Shaping a nanobody against a bacterial Fido domain protein

The starting design is a 112-residue nanobody that finds no settled position on its target, a bacterial Fido domain-containing protein. All structures and binding effects described here are computed predictions, not measurements.

Target sequence: MMRYLTVEEVILIHEYVLQLYGGVPGIRSIALLESAVHRPVTSFGGSDLYLSVFDKSASLIHAIIKNHPFVDGNKRTAIVSGIVFLRMNKYKLVVSEKRLIKLALDIADSEISLDDLSEFLKSYSVFK

Starting nanobody: EVQLVESGGGLVQAGGSLRLSCVASGITIGDYPMAWYRQPPGNERDWVATIGEDFIDYADSVKGRFTVSRDNAKNTLYLQMNSLEPEDTATYYCWDNKHRIWGQGTLVTVSS

Here is the predicted structure of the unmutated complex.
């Protein structure tokens, strides 16, 4: 059964990110945060829009970056949230730190699509 | 034909060592992730170790005893298993993450 992050868990991840990397604390919009965190379970006509664990993780990462719900640390929070989501579902994302930084920047700049992000996560996530 | 073929399994006494090999044919292994899994008798397949471009990780139960490596020139993934315990008894499988294929497995039996 697939496990999902809660809003409270993403807030804890954000606090962790700020402890490690610094930044201004705060939630800019609770509504945009809720929208982003619930994106993986979005459905139309009773069917999930995002089917695979990789599609769902990609939707979460993309939504946090694009919705920008925190004052600071949105890119790092998005990446860490995606990694934690994959781990909760028995996948470890195996990429270098350099590639993670570039991934976050490319998402923010609209240089990669949701589908491209999902394929990247699938290719570099190993089942544990 | 595309396949992964494991070898090097067998019967070994507790405390002993084995080196497993996984030879790929029909594909070229590269810098993307490859992994070893094991399936103890009557149980699910468990992750053992992963090797990527500049990343190696191990399950806690094998850390310090097992070493994963690969030789791209020989198209081969390895698992060096030292200080073997009876709990290591399983069929060991090689996994290629990019092509999403399994090997056939090689049985390791560790006696006390």
């Amino acid at each position: 059964m697939m496990r999902y992050l809660t809003v409270e868990e993403v807030i804890l991840i954000h606090e962790y990110v700020l402890q490690l990397y610094g930044g201004v604390p705060g939630i800019r919009s609770i509504a945009l945060l809720e929208s982003a965190v619930h994106r993986p379970v979005t459905s139309f006509g009773g069917s999930d829009l995002y089917l695979s664990v990789f599609d769902k993780s990609a939707s979460l990462i993309h939504a946090i970056i694009k919705n920008h719900p925190f004052v600071d640390g949105n890119k790092r929070t998005a990446i860490v949230s995606g990694i934690v989501f994959l781990r909760m579902n028995k996948y470890k994302l195996v990429v270098s730190e350099k590639r993670l930084i570039k991934l976050a920047l490319d998402i923010a700049d609209s240089e990669i699509s949701l589908d491209d992000l999902s394929e990247f996560l699938k290719s570099y996530s190993v089942f544990k | 034909e595309v396949q992964l073929v494991e070898s090097g399994g067998g019967l070994v006494q507790a405390g002993g060592s084995l080196r497993l090999s996984c030879v790929a044919s029909g594909i070229t292994i590269g810098d993307y992730p490859m992994a070893w899994y094991r399936q103890p008798p009557g149980n699910e397949r468990d992750w053992v170790a992963t090797i990527g471009e500049d990343f190696i990780d191990y399950a806690d139960s094998v850390k310090g005893r097992f070493t994963v490596s690969r030789d791209n020139a020989k198209n081969t993934l390895y698992l060096q298993m030292n200080s073997l315990e009876p709990e290591d008894t399983a069929t060991y499988y090689c996994w290629d993450n990019k092509h999403r294929i399994w090997g056939q497995g090689t049985l390791v039996t560790v006696s006390s």

Residues are numbered sequentially along each chain, not by an antibody scheme. Each variant is built on the running best and compared with it, beginning with the starting design.

R100D appears to impair predicted binding. The swap turns a positive charge negative in CDR3, the nanobody's third binding loop. Neither version docks reliably, so contacts cannot explain the drop, and Arg100 stays.

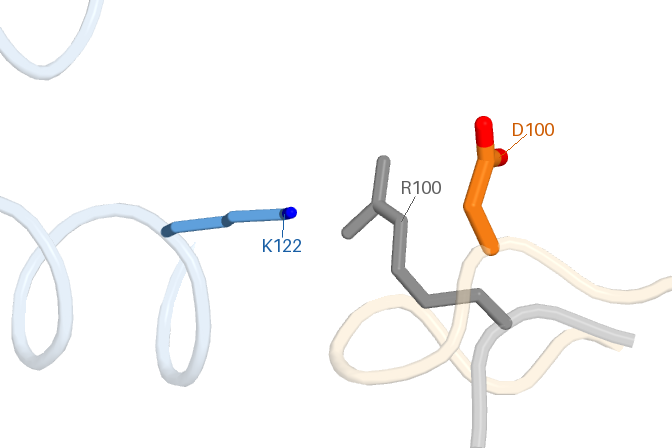
R100D is shown with the old side chain in gray, the new one in orange and target Lys122 in blue. These views use one predicted model apiece and draw its polar contacts as dashes; the description keeps to bonds found in a majority of the models.

All told, the F55G+D57S variant is expected to bind more weakly. CDR2 loses an aromatic ring and a negative charge together, and with no dependable structure on either side, neither loss can be singled out.

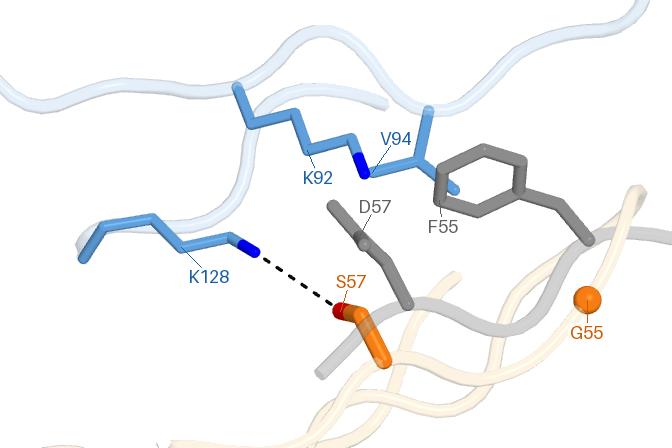
F55G+D57S is shown with target Lys92, Val94 and Lys128.

Against the running best, D54E is predicted to make a better binder. This CDR2 swap keeps the charge and lengthens the side chain by one carbon. The nanobody now settles into a defined position, although Glu54 only grazes target Ser96, which hardly explains the gain. D54E is carried forward.

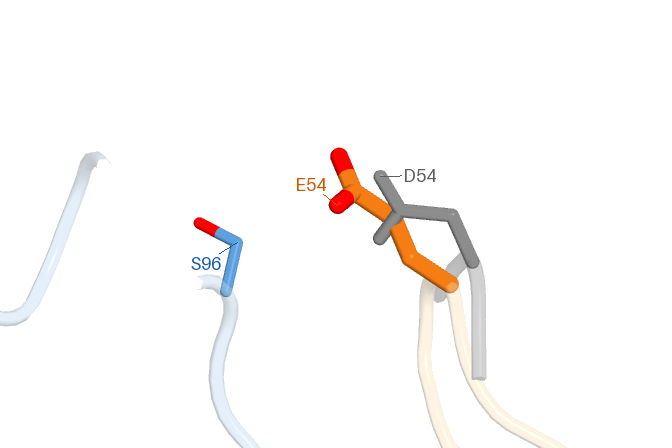
D54E is shown with target Ser96.

Next is A35G, and predicted affinity falls sharply. Ala35 in CDR1 lightly brushes target Val126, while the glycine version has no clear placement. Losing the methyl group may loosen the nanobody's own packing or backbone.

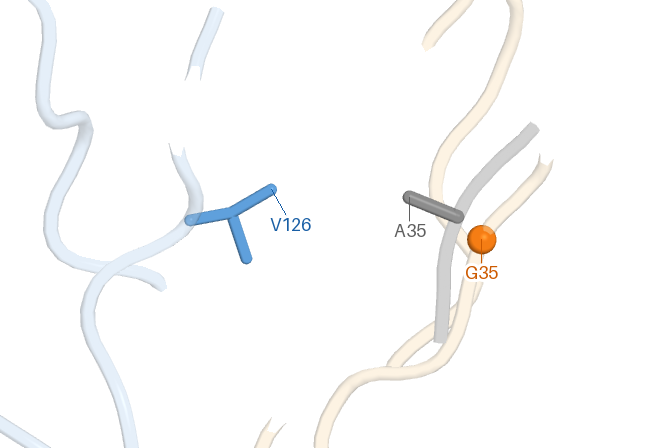
A35G is shown with target Val126.

Carrying I56T+H99N, the modelled complex appears more stable than the running best. Neither position 56 in CDR2 nor position 99 in CDR3 keeps a lasting contact with the target, before or after, so the interface offers no explanation. Both swaps join the running best, their separate contributions unknown.

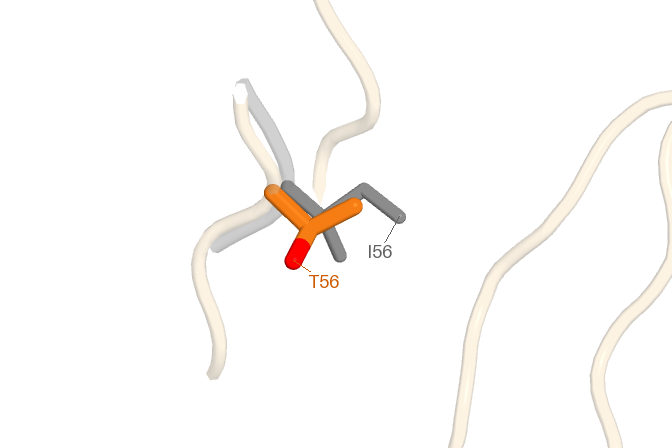
I56T is shown with no target residue near enough to draw.

R100L appears to impair predicted binding severely. The nanobody's Arg100 rests against target Lys122 despite their shared positive charge, and leucine leaves the complex without a reliable arrangement. Since aspartate also fared worse here, arginine's long, polar side chain may offer something that outweighs the repulsion.

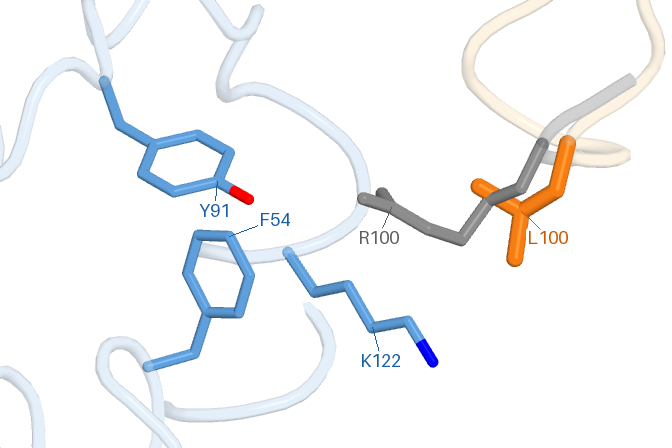
R100L is shown with target Phe54, Tyr91 and Lys122.

Overall, the D57G variant is expected to bind far more weakly. Asp57 in CDR2 forms salt bridges with target Lys92 and Lys128. Glycine has no charge to offer these lysines, and the docking becomes uncertain, suggesting that the acid is an anchor.

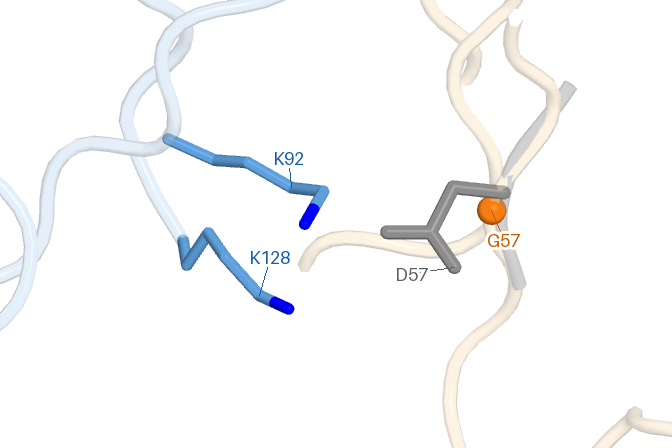
D57G is shown with target Lys92 and Lys128.

Compared with the running best, K98R is predicted to leave binding about the same. Lys98 in CDR3 just reaches target Ser123, whereas arginine hydrogen-bonds to it and forms a salt bridge with target Glu119. The cost of pulling polar groups out of water may offset the new bonds. Lys98 stays.

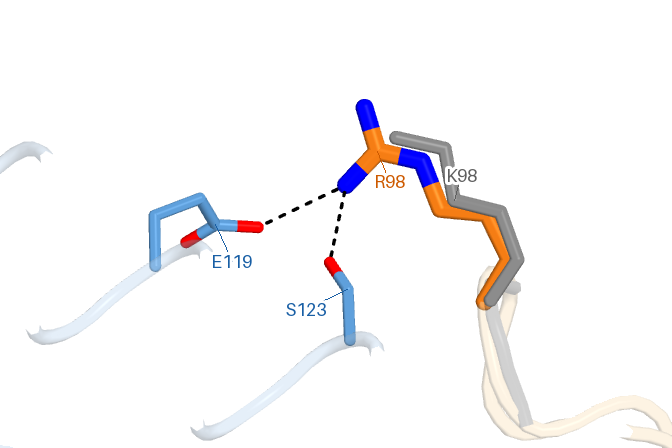
K98R is shown with target Glu119 and Ser123.

With Y32N+N97A, computed affinity drops steeply. Tyr32 in CDR1 lies against target Ser123 and Tyr124. Asn97 in CDR3 hydrogen-bonds to the backbone of target Lys122, Ser123 and Ser125, and also contacts Val126. The variant gives up both the ring and those side-chain bonds and no longer docks convincingly, though either swap could be responsible.

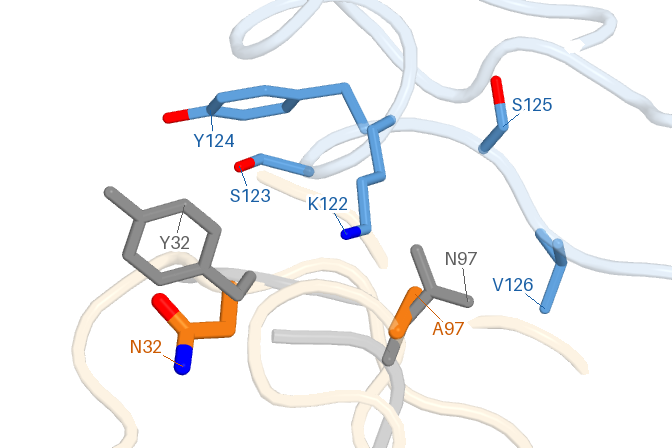
Y32N+N97A is shown with the target stretch from Lys122 to Val126.

Carrying E54D, the modelled complex appears less stable than the running best. This reversal agrees with the earlier preference for glutamate at nanobody position 54. Both acids only skim target Ser96, so the reason remains unclear.

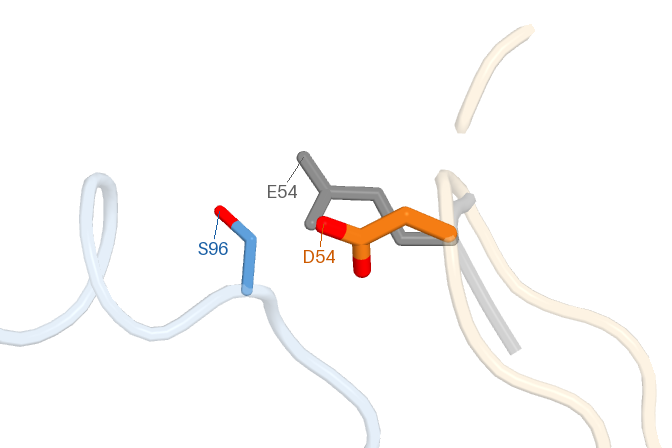
E54D is shown with target Ser96.

P33I+F55L appears to weaken predicted binding. Pro33 in CDR1 nestles against target Val94, Tyr124 and Val126, of which isoleucine keeps only Tyr124. In CDR2, Leu55 retains Phe55's contact with target Val94 and adds Val95 and Ser96.

Elsewhere, the nanobody's Thr50 trades target Val126 for Val94, its Glu54 gains a hydrogen bond to target Ser96, and its Tyr32 loses target Ser123 and Tyr124. The gains around Val94 seem not to repay the packing lost from Ser123 to Val126.

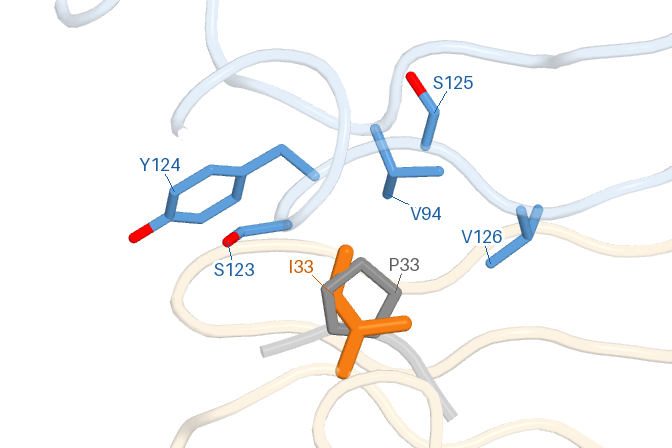
P33I is shown with target Val94 and Ser123 through Val126.

Taken together, Y32L+E53Y is expected to give weaker binding. The nanobody's Leu32 holds target Tyr124 but lets go of Ser123. In CDR2, Glu53's salt bridge with target Arg99 gives way to tyrosine packing against target Val95 and Ser96.

The nanobody's Asp31 now pairs with Arg99, and its Lys98 leans on Ser123. However, its Pro33 loses target Val94, its framework Trp47 loses target Lys128, and its framework Tyr37 loses a hydrogen bond to the backbone of target Phe127. These scattered losses may outweigh the gains.

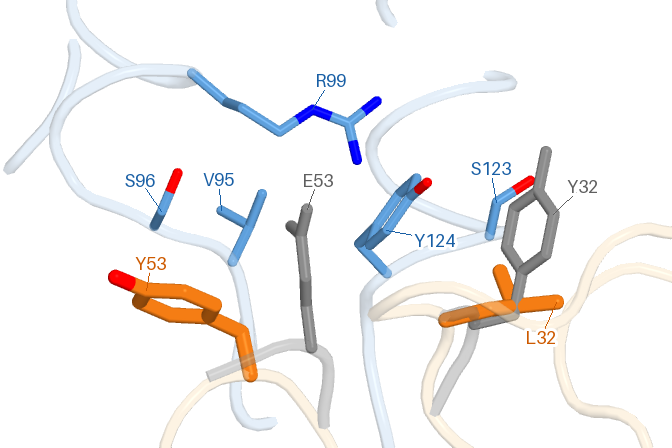
Y32L+E53Y is shown with target Val95, Ser96, Arg99, Ser123 and Tyr124.

Against the running best, Y32N+K98R is predicted to make a poorer binder. Asn32 keeps none of tyrosine's hold on target Ser123 and Tyr124, and neighboring Pro33 loses target Val126. Arg98, like the lysine it replaces, merely brushes Ser123 this time. Because K98R alone is about neutral, the missing ring is the likelier cause.

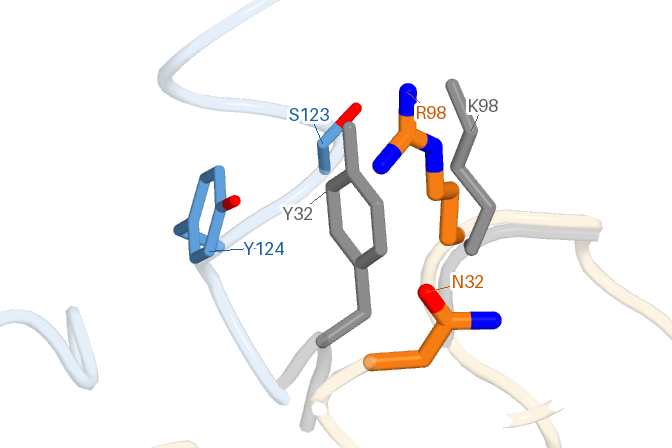
Y32N+K98R is shown with target Ser123 and Tyr124.

Next is A35K, and predicted affinity worsens greatly. A long, charged side chain replaces the nanobody's small alanine beside target Val126, and no trustworthy docking emerges. With glycine also faring badly, this spot seems to suit a small nonpolar group.

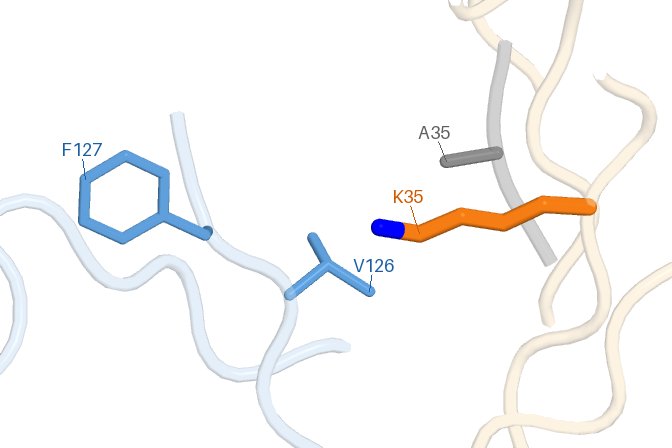
A35K is shown with target Val126 and Phe127.

Carrying F55W, the modelled complex appears far less stable than the running best. The nanobody's Phe55 sits against target Val94, while the tryptophan version has no settled position. The larger ring system may not fit.

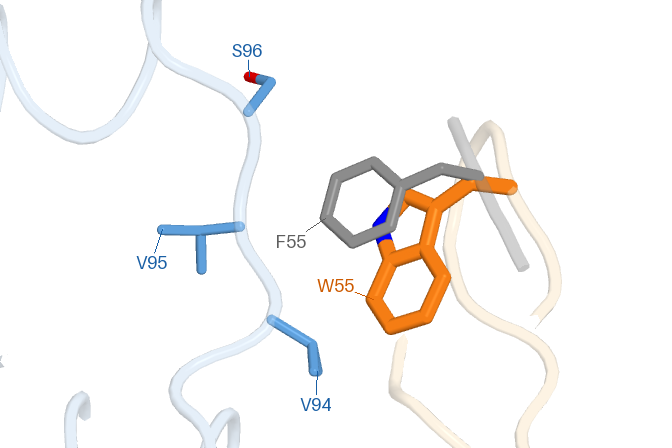
F55W is shown with target Val94, Val95 and Ser96.

D57F appears to impair predicted binding badly. Phenylalanine cannot reproduce Asp57's salt bridges with target Lys92 and Lys128, and the nanobody loses its defined placement. Tiny glycine and bulky phenylalanine fare alike here, which points to the lost charge.

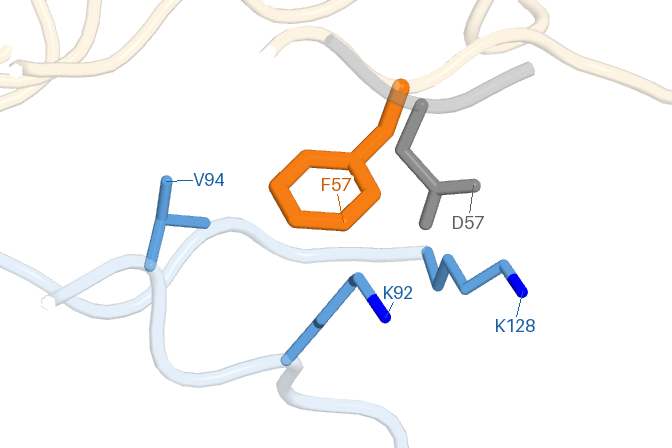
D57F is shown with target Lys92, Val94 and Lys128.

All told, the G52Y variant is expected to bind far more strongly. Gly52 in CDR2 scarcely reaches target Val94. Tyrosine presses against target Val94 and Tyr124 and hydrogen-bonds to target Arg99. Its ring probably fills open space over a hydrophobic patch while its hydroxyl suits the polar edge. G52Y is kept.

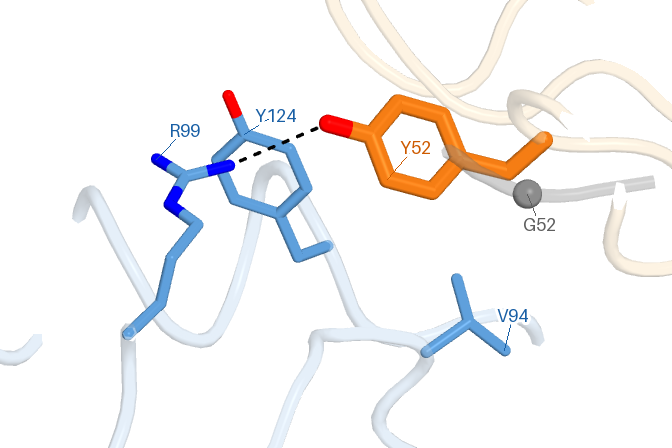
G52Y is shown with target Val94, Arg99 and Tyr124.

The best design overall carries G52Y+D54E+I56T+H99N. It has a confidently modelled interface and is predicted to bind far better than the start.

Final nanobody: EVQLVESGGGLVQAGGSLRLSCVASGITIGDYPMAWYRQPPGNERDWVATIYEEFTDYADSVKGRFTVSRDNAKNTLYLQMNSLEPEDTATYYCWDNKNRIWGQGTLVTVSS

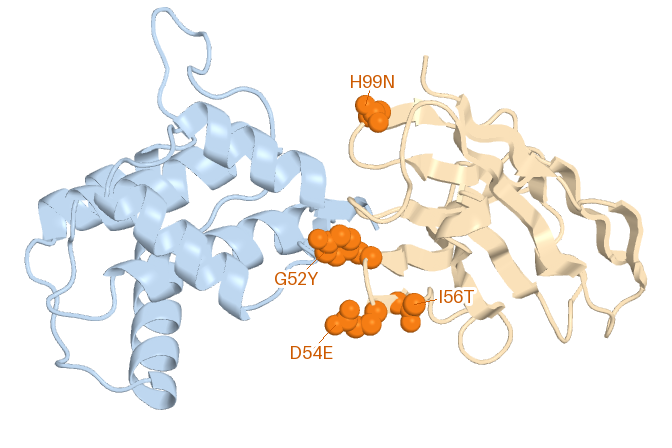
The whole final complex is shown with the target in pale blue, the nanobody in pale orange and the side chains changed from the start as orange spheres.

The predictions favor a binder that covers target Val94, Tyr124 and Val126 with closely fitted side chains. Tyrosine at nanobody position 52 gives the clearest gain, alongside an aromatic Tyr32, a compact Pro33 and Thr50. Polar contacts surround this patch: an acid at position 57 pairs with target Lys92 and Lys128, while the nanobody's Asn97 and Tyr37 bond to the target backbone and its Trp47 lies against Lys128. In the final model, the nanobody's Lys98 also engages target Glu119 and Ser123.

The predictions also favor keeping the binder's Ala35, Glu54, Arg100 and the Thr56 and Asn99 pair, although contacts say little about why. They argue against removing the charge at 57 or the ring at 32, putting glycine or lysine at 35, enlarging Phe55 to tryptophan, and gaining contacts near target Ser96 at the expense of the central packing.